A helix lying beside a β-strand poses a mixed chemical problem: a binder must cover small nonpolar side chains, accommodate the charges around them and satisfy any backbone groups it buries. The target here, a DUF4406 domain-containing protein from Bacteroidales, presents such a site to a nanobody.

Target sequence: MVVYISLPITGFPLAEAKRKAEAVKVEIASHGHDVITPFDVCPEENMPYSYYMGKDIMALLECDAVYFLHGWEKSKGCLLEYSAARIYGKRTMFEKTQRKDVEKKQDKVEEQSIKR

Starting nanobody: QVQLQESGGGLVQAGGSLRLSCAASGGISGITYIGWFRQAPGKEREFVAASNLRKDTPYYADSVRGRFTISRDNAKNTVYLEMNSLKPEDTAVYYCAALKLTRRSNGGFRSEVFWGQGTQVTVSS

Computed backbone of the complex, before any changes:
Amino acid sequence: MVVYISLPITGFPLAEAKRKAEAVKVEIASHGHDVITPFDVCPEENMPYSYYMGKDIMALLECDAVYFLHGWEKSKGCLLEYSAARIYGKRTMFEKTQRKDVEKKQDKVEEQSIKR
Amino acid sequence: QVQLQESGGGLVQAGGSLRLSCAASGGISGITYIGWFRQAPGKEREFVAASNLRKDTPYYADSVRGRFTISRDNAKNTVYLEMNSLKPEDTAVYYCAALKLTRRSNGGFRSEVFWGQGTQVTVSS
Repeated sequence: MVVYISLPITGFPLAEAKRKAEAVKVEIASHGHDVITPFDVCPEENMPYSYYMGKDIMALLECDAVYFLHGWEKSKGCLLEYSAARIYGKRTMFEKTQRKDVEKKQDKVEEQSIKR
Repeated sequence: QVQLQESGGGLVQAGGSLRLSCAASGGISGITYIGWFRQAPGKEREFVAASNLRKDTPYYADSVRGRFTISRDNAKNTVYLEMNSLKPEDTAVYYCAALKLTRRSNGGFRSEVFWGQGTQVTVSS
């Protein structure tokens, strides 16, 4: 399958979101699936939110499935992606809840990029 | 085709430490990640840690962050997992995996995965 990864980005440190997306990419790929994250779709920084969301929706619609990470229910971007997945018949899958870990290495705590 | 040889598994007391090794040989060209997965009895195989071979950047599952460290030999082709503060919940067969991610025309990645045979880690109470 080709799997799109949907994760909260707005309101989280960008470096933390990128690190989480890469870890999940490795996990999905280990099951033999092709994988795409929002950071693979749009590596450009400092673009308008509409640019990112538009590109992400285009990529999602070309995938077979969407994998939603923890916290997606509180993210406007993820909710839009969920609606698109349901409307266009994409398989939806969800990250299992695990104990929470906090990035202690502390990458800069940046609340949001204009992504999502 | 890449081949992976794990070593370093065994029996250890809770709170103890182990170091796993994964030696990669053969066709390592194009490998993007080398990492570790584990499977406990009755559970699905789960991600533990991986190193991006180009960036030398580690990635960890939340359950092991701060306790496990992935590292790579500068001579390359060998990846280590140093496991500290081990818990009975860490008991599993640990598999080394090499992942080849190839860019797709529309973004994202096509994936290929190559598995080692696994090494048993048992953490007693």

Numbering is sequential along each chain and follows no antibody scheme. All structures are modelled, and every effect on binding is a computed judgment of the interface, not a measurement. At the start, the nanobody's framework and all three CDR loops meet the target helix spanning R19 to H31, and CDR3 also reaches the strand at D34 to I36. Each candidate is compared with the baseline, the best design so far.

The first candidate, L99I/S111P in CDR3, ranks far higher than the start. Binder L99 lies against target V26 and A29, whereas isoleucine meets S30. Binder S111 touches target A29 and hydrogen-bonds to H33 and D34; proline gives up those bonds and nestles against A29, G32, H33 and D34. Its ring may stiffen the loop where the helix ends, but this comparison cannot divide the credit. Both changes enter the baseline.

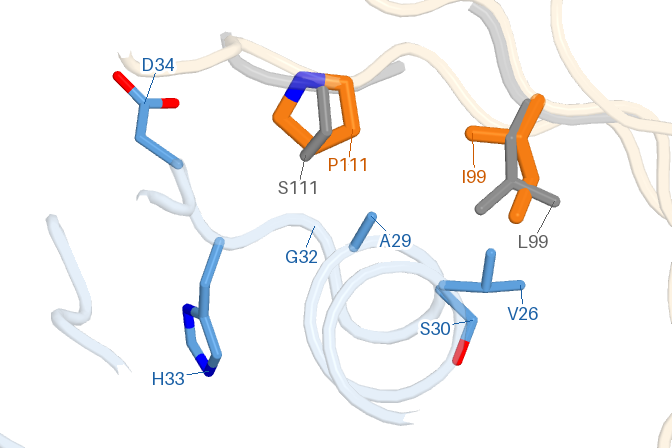
L99I/S111P beside target V26, A29, S30 and G32 to D34, with old side chains gray, new ones orange and target residues blue. Throughout, dashed lines are the polar contacts of just the one model drawn; the text counts only contacts that most of the models share.

N106E/R110N, also in CDR3, ranks far lower. In the baseline, binder N106 grazes target I36 and E62, and binder R110 forms a salt bridge with target D34. The candidate cannot be placed reliably. Losing the bridge and bringing an acid near E62 are both plausible costs.

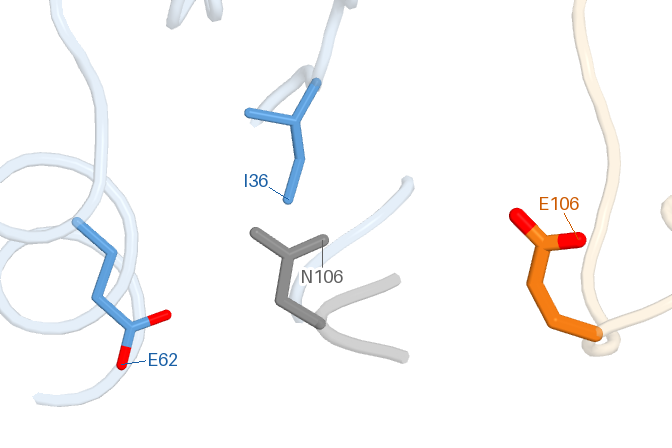
N106E near target I36 and E62, with the candidate laid onto the baseline pose.

With F109L, the design ranks lower. This CDR3 phenylalanine rests against target K25 and D40 while its backbone hydrogen-bonds to that of V35. Leucine keeps the backbone bond and the K25 contact but no longer reaches D40, which suggests that the span of an aromatic ring is useful here.

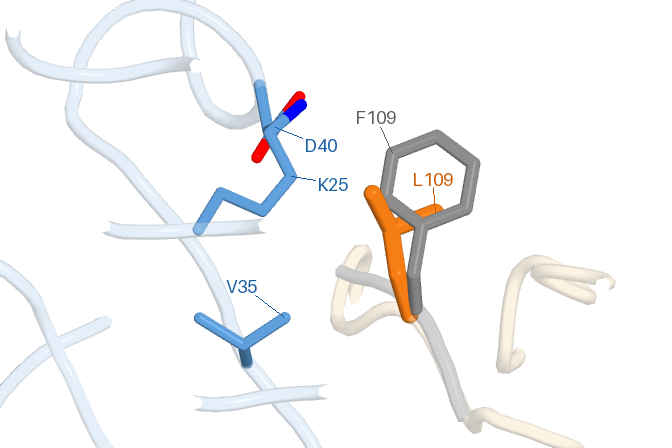
F109L with target K25, V35 and D40.

Next door, G108I ranks higher and is carried forward. Glycine only brushes target V35 and I36, while isoleucine fits against V2, D34 and I36. The likely gain is burial of nonpolar strand surface that a residue with no side chain leaves open.

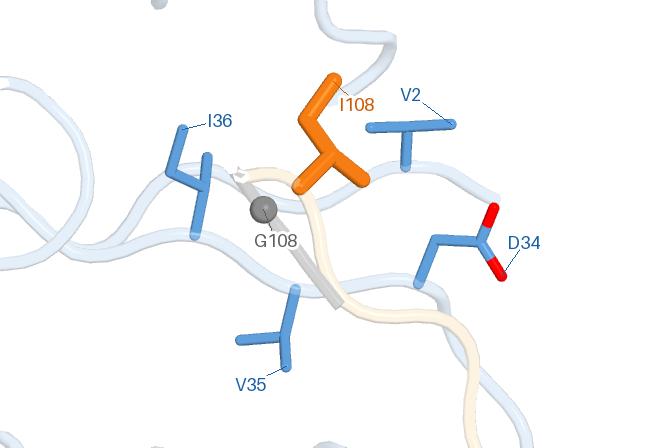
G108I with target V2, D34, V35 and I36.

The pair Y33F/R110Q falls far below the baseline. Binder Y33, in CDR1, lies on target E22 and V26 and hydrogen-bonds to E22. Phenylalanine lacks its hydroxyl, and glutamine at 110 lacks the charge that pairs with target D34. No dependable pose emerges, and either loss could be responsible.

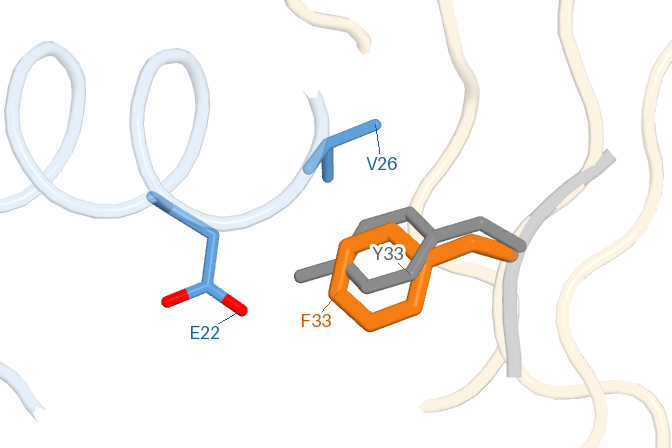
Y33F near target E22 and V26, superimposed on the baseline pose.

The reversion I99L ranks far lower. Isoleucine's contact with target S30 gives way to an uncertain placement of the whole binder. This isolates position 99 as important in the present loop, although leucine does sit on the helix in the starting design. Branching close to the backbone may suit a CDR3 that now carries I108 and P111.

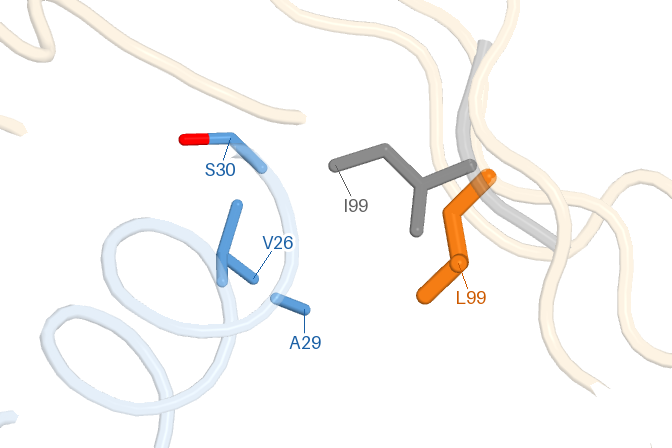
I99L near target V26, A29 and S30, overlaid on the baseline pose.

Y33W/L101I also ranks far lower. Tryptophan replaces the tyrosine that bonds to target E22 with a bulkier ring, and isoleucine reshapes a CDR3 side chain that only skims target K25 and A29. Poor fit at 33 is a reasonable guess, but the pose is unresolved and the two changes cannot be separated.

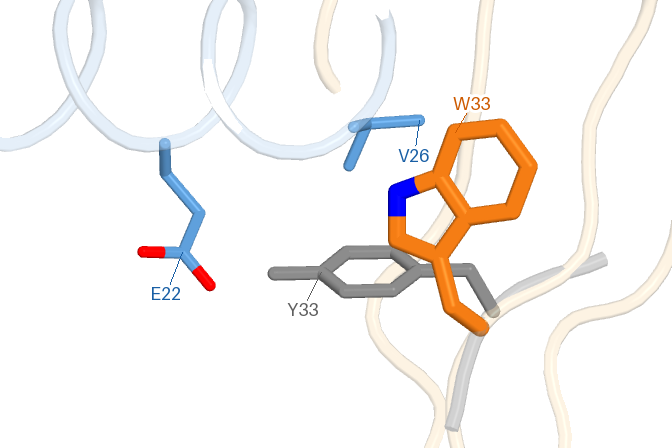
Y33W near target E22 and V26, shown in the baseline pose.

Combining Y59R in CDR2 with N106H puts the design far lower in rank. Binder Y59 covers target R19, E22 and A23, and in this baseline binder N106 hydrogen-bonds to target E62. Arginine would bring positive charge near target R19, and histidine may not reproduce the bond. Without a trustworthy pose, both explanations remain conjecture.

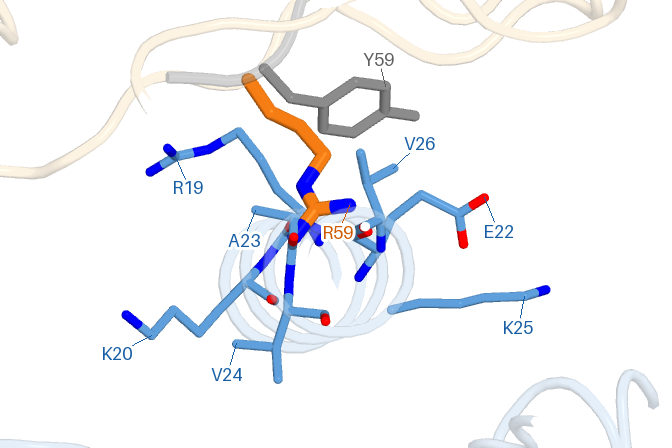
Y59R beside target R19 to V26, laid onto the baseline pose.

R104H/P111E, within CDR3, ranks far below the baseline. Binder R104 forms a salt bridge with target D34, and binder P111 sits against target A29, G32 and H33. The candidate finds no settled position. Glutamate removes the proline's constraint and adds negative charge near D34, though the histidine may also contribute.

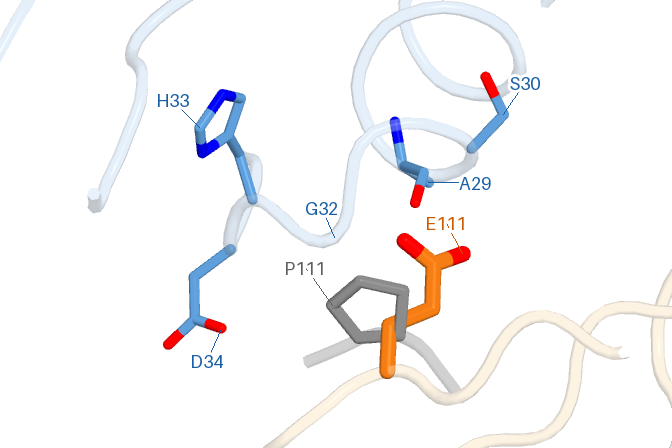
P111E near target A29, S30 and G32 to D34, superimposed on the baseline pose.

The single change L101W ranks far lower. Leucine makes only glancing contact with target K25 and A29, and with tryptophan the complex is no longer modelled with confidence. Light contact need not mean spare room: the large ring may crowd the helix or disturb CDR3 itself.

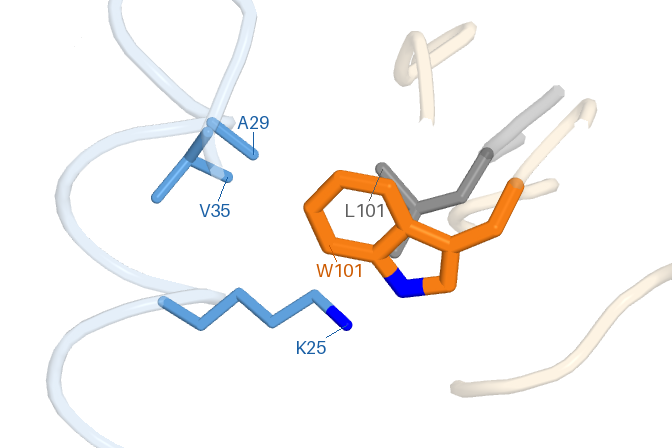
L101W with target K25, A29 and V35.

N106I likewise lands far lower. The hydrogen bond to target E62 disappears, the new isoleucine scarcely reaches target I36, and binder I108 loses its contact with target D34. Because the E62 bond comes and goes among the baselines, its loss may be only part of the cause; asparagine may also support the loop's shape.

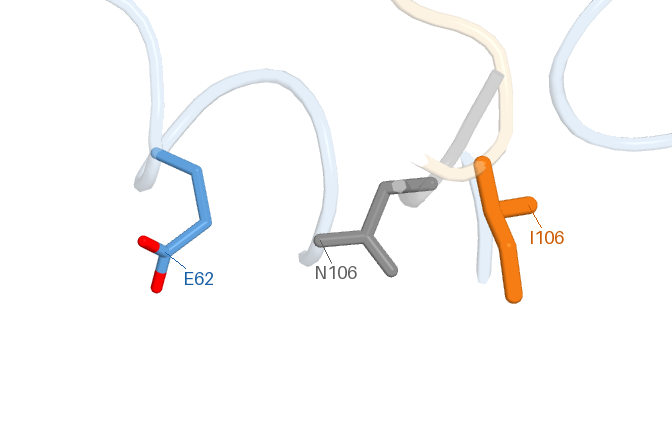
N106I with target E62.

R104L ranks higher and joins the baseline. Arginine's salt bridge with target D34 is replaced by a faint touch from leucine, so the contacts do not explain the gain. Binder R110 also pairs with D34, which may make a second positive charge dispensable.

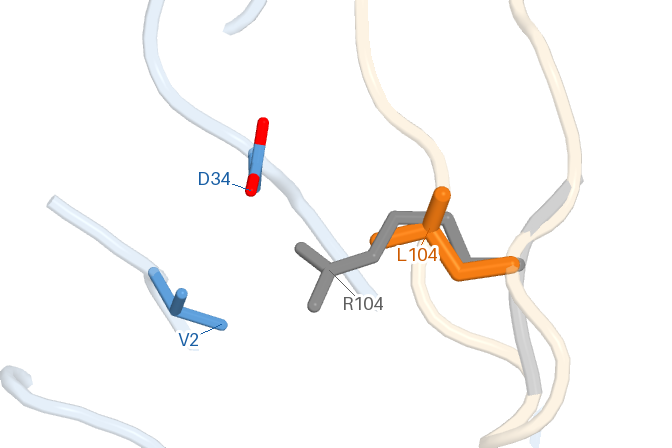
R104L with target V2 and D34.

Against this new baseline, Y59R/P111W ranks far lower. The changes remove the tyrosine lying on target R19 and E22 and the proline fitted against target A29, G32 and H33, leaving no reliable pose. Tryptophan may be too large for that turn, but Y59R also appears in an earlier low-ranking pair and could account for the drop.

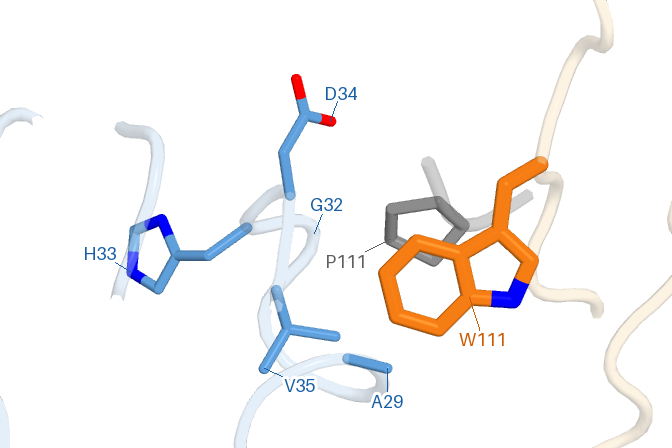
P111W near target A29 and G32 to V35, overlaid on the baseline pose.

F109W ranks about level with the baseline, which keeps its phenylalanine. Tryptophan preserves the contacts with target K25 and D40 and the backbone bond to V35. It adds a hydrogen bond to D40, and binder N106 regains its bond to target E62. These additions bring no evident benefit, perhaps because they replace bonds to water.

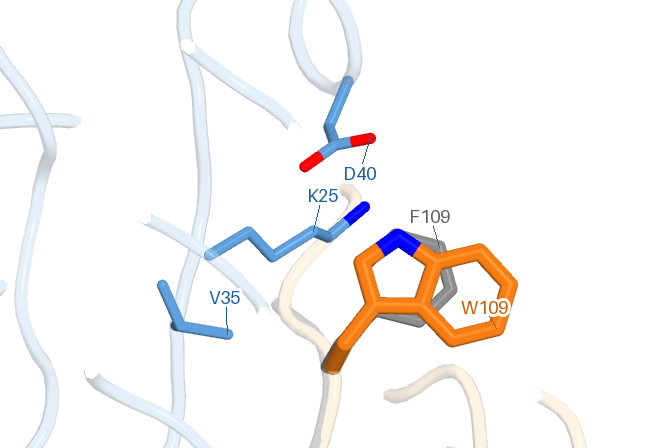
F109W with target K25, V35 and D40.

Y59Q ranks far lower. Where tyrosine lies across target R19 and E22, glutamine holds no consistent contact, and the binder shifts on the target. The ring probably helps anchor this end of the interface by covering the hydrocarbon portions of those charged side chains.

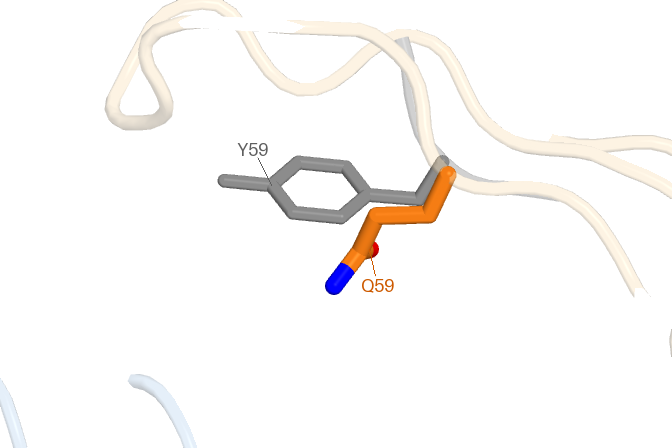
Y59Q, with the baseline binder laid onto the candidate's pose.

The best design overall carries L99I/R104L/G108I/S111P, all in CDR3. It ranks far higher than the start, and its interface is predicted with confidence.

Final nanobody: QVQLQESGGGLVQAGGSLRLSCAASGGISGITYIGWFRQAPGKEREFVAASNLRKDTPYYADSVRGRFTISRDNAKNTVYLEMNSLKPEDTAVYYCAAIKLTRLSNGIFRPEVFWGQGTQVTVSS

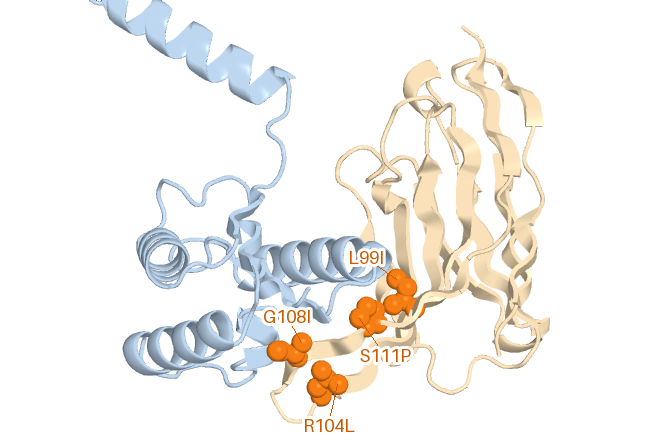
The whole final complex, with the target pale blue, the binder pale orange and side chains that differ from the start as orange spheres.

The predictions favor a binder that covers the target helix with aromatic rings and fits CDR3 closely around the helix end and adjoining strand. Single changes give the firmest guidance: tyrosine at binder position 59, isoleucine at 99 and 108, asparagine over isoleucine at 106, and leucine over arginine at 104. Position 109 favors an aromatic ring that reaches target D40, with phenylalanine and tryptophan serving about equally.

Proline at binder position 111, the hydrogen bond from Y33 to target E22 and the salt bridge from R110 to target D34 also appear worth keeping, although these positions are altered only in pairs. Binder F37, F47, V113 and W115 lie against the helix and binder D62 pairs with target K20, but none is varied.

The predictions disfavor tryptophan at binder position 101, leucine at 99 or 109, and glutamine at 59, and they give reason for caution with new acids near target D34 or E62. On this site, they tend to reward close nonpolar fit, while an extra hydrogen bond or salt bridge does not by itself raise the rank.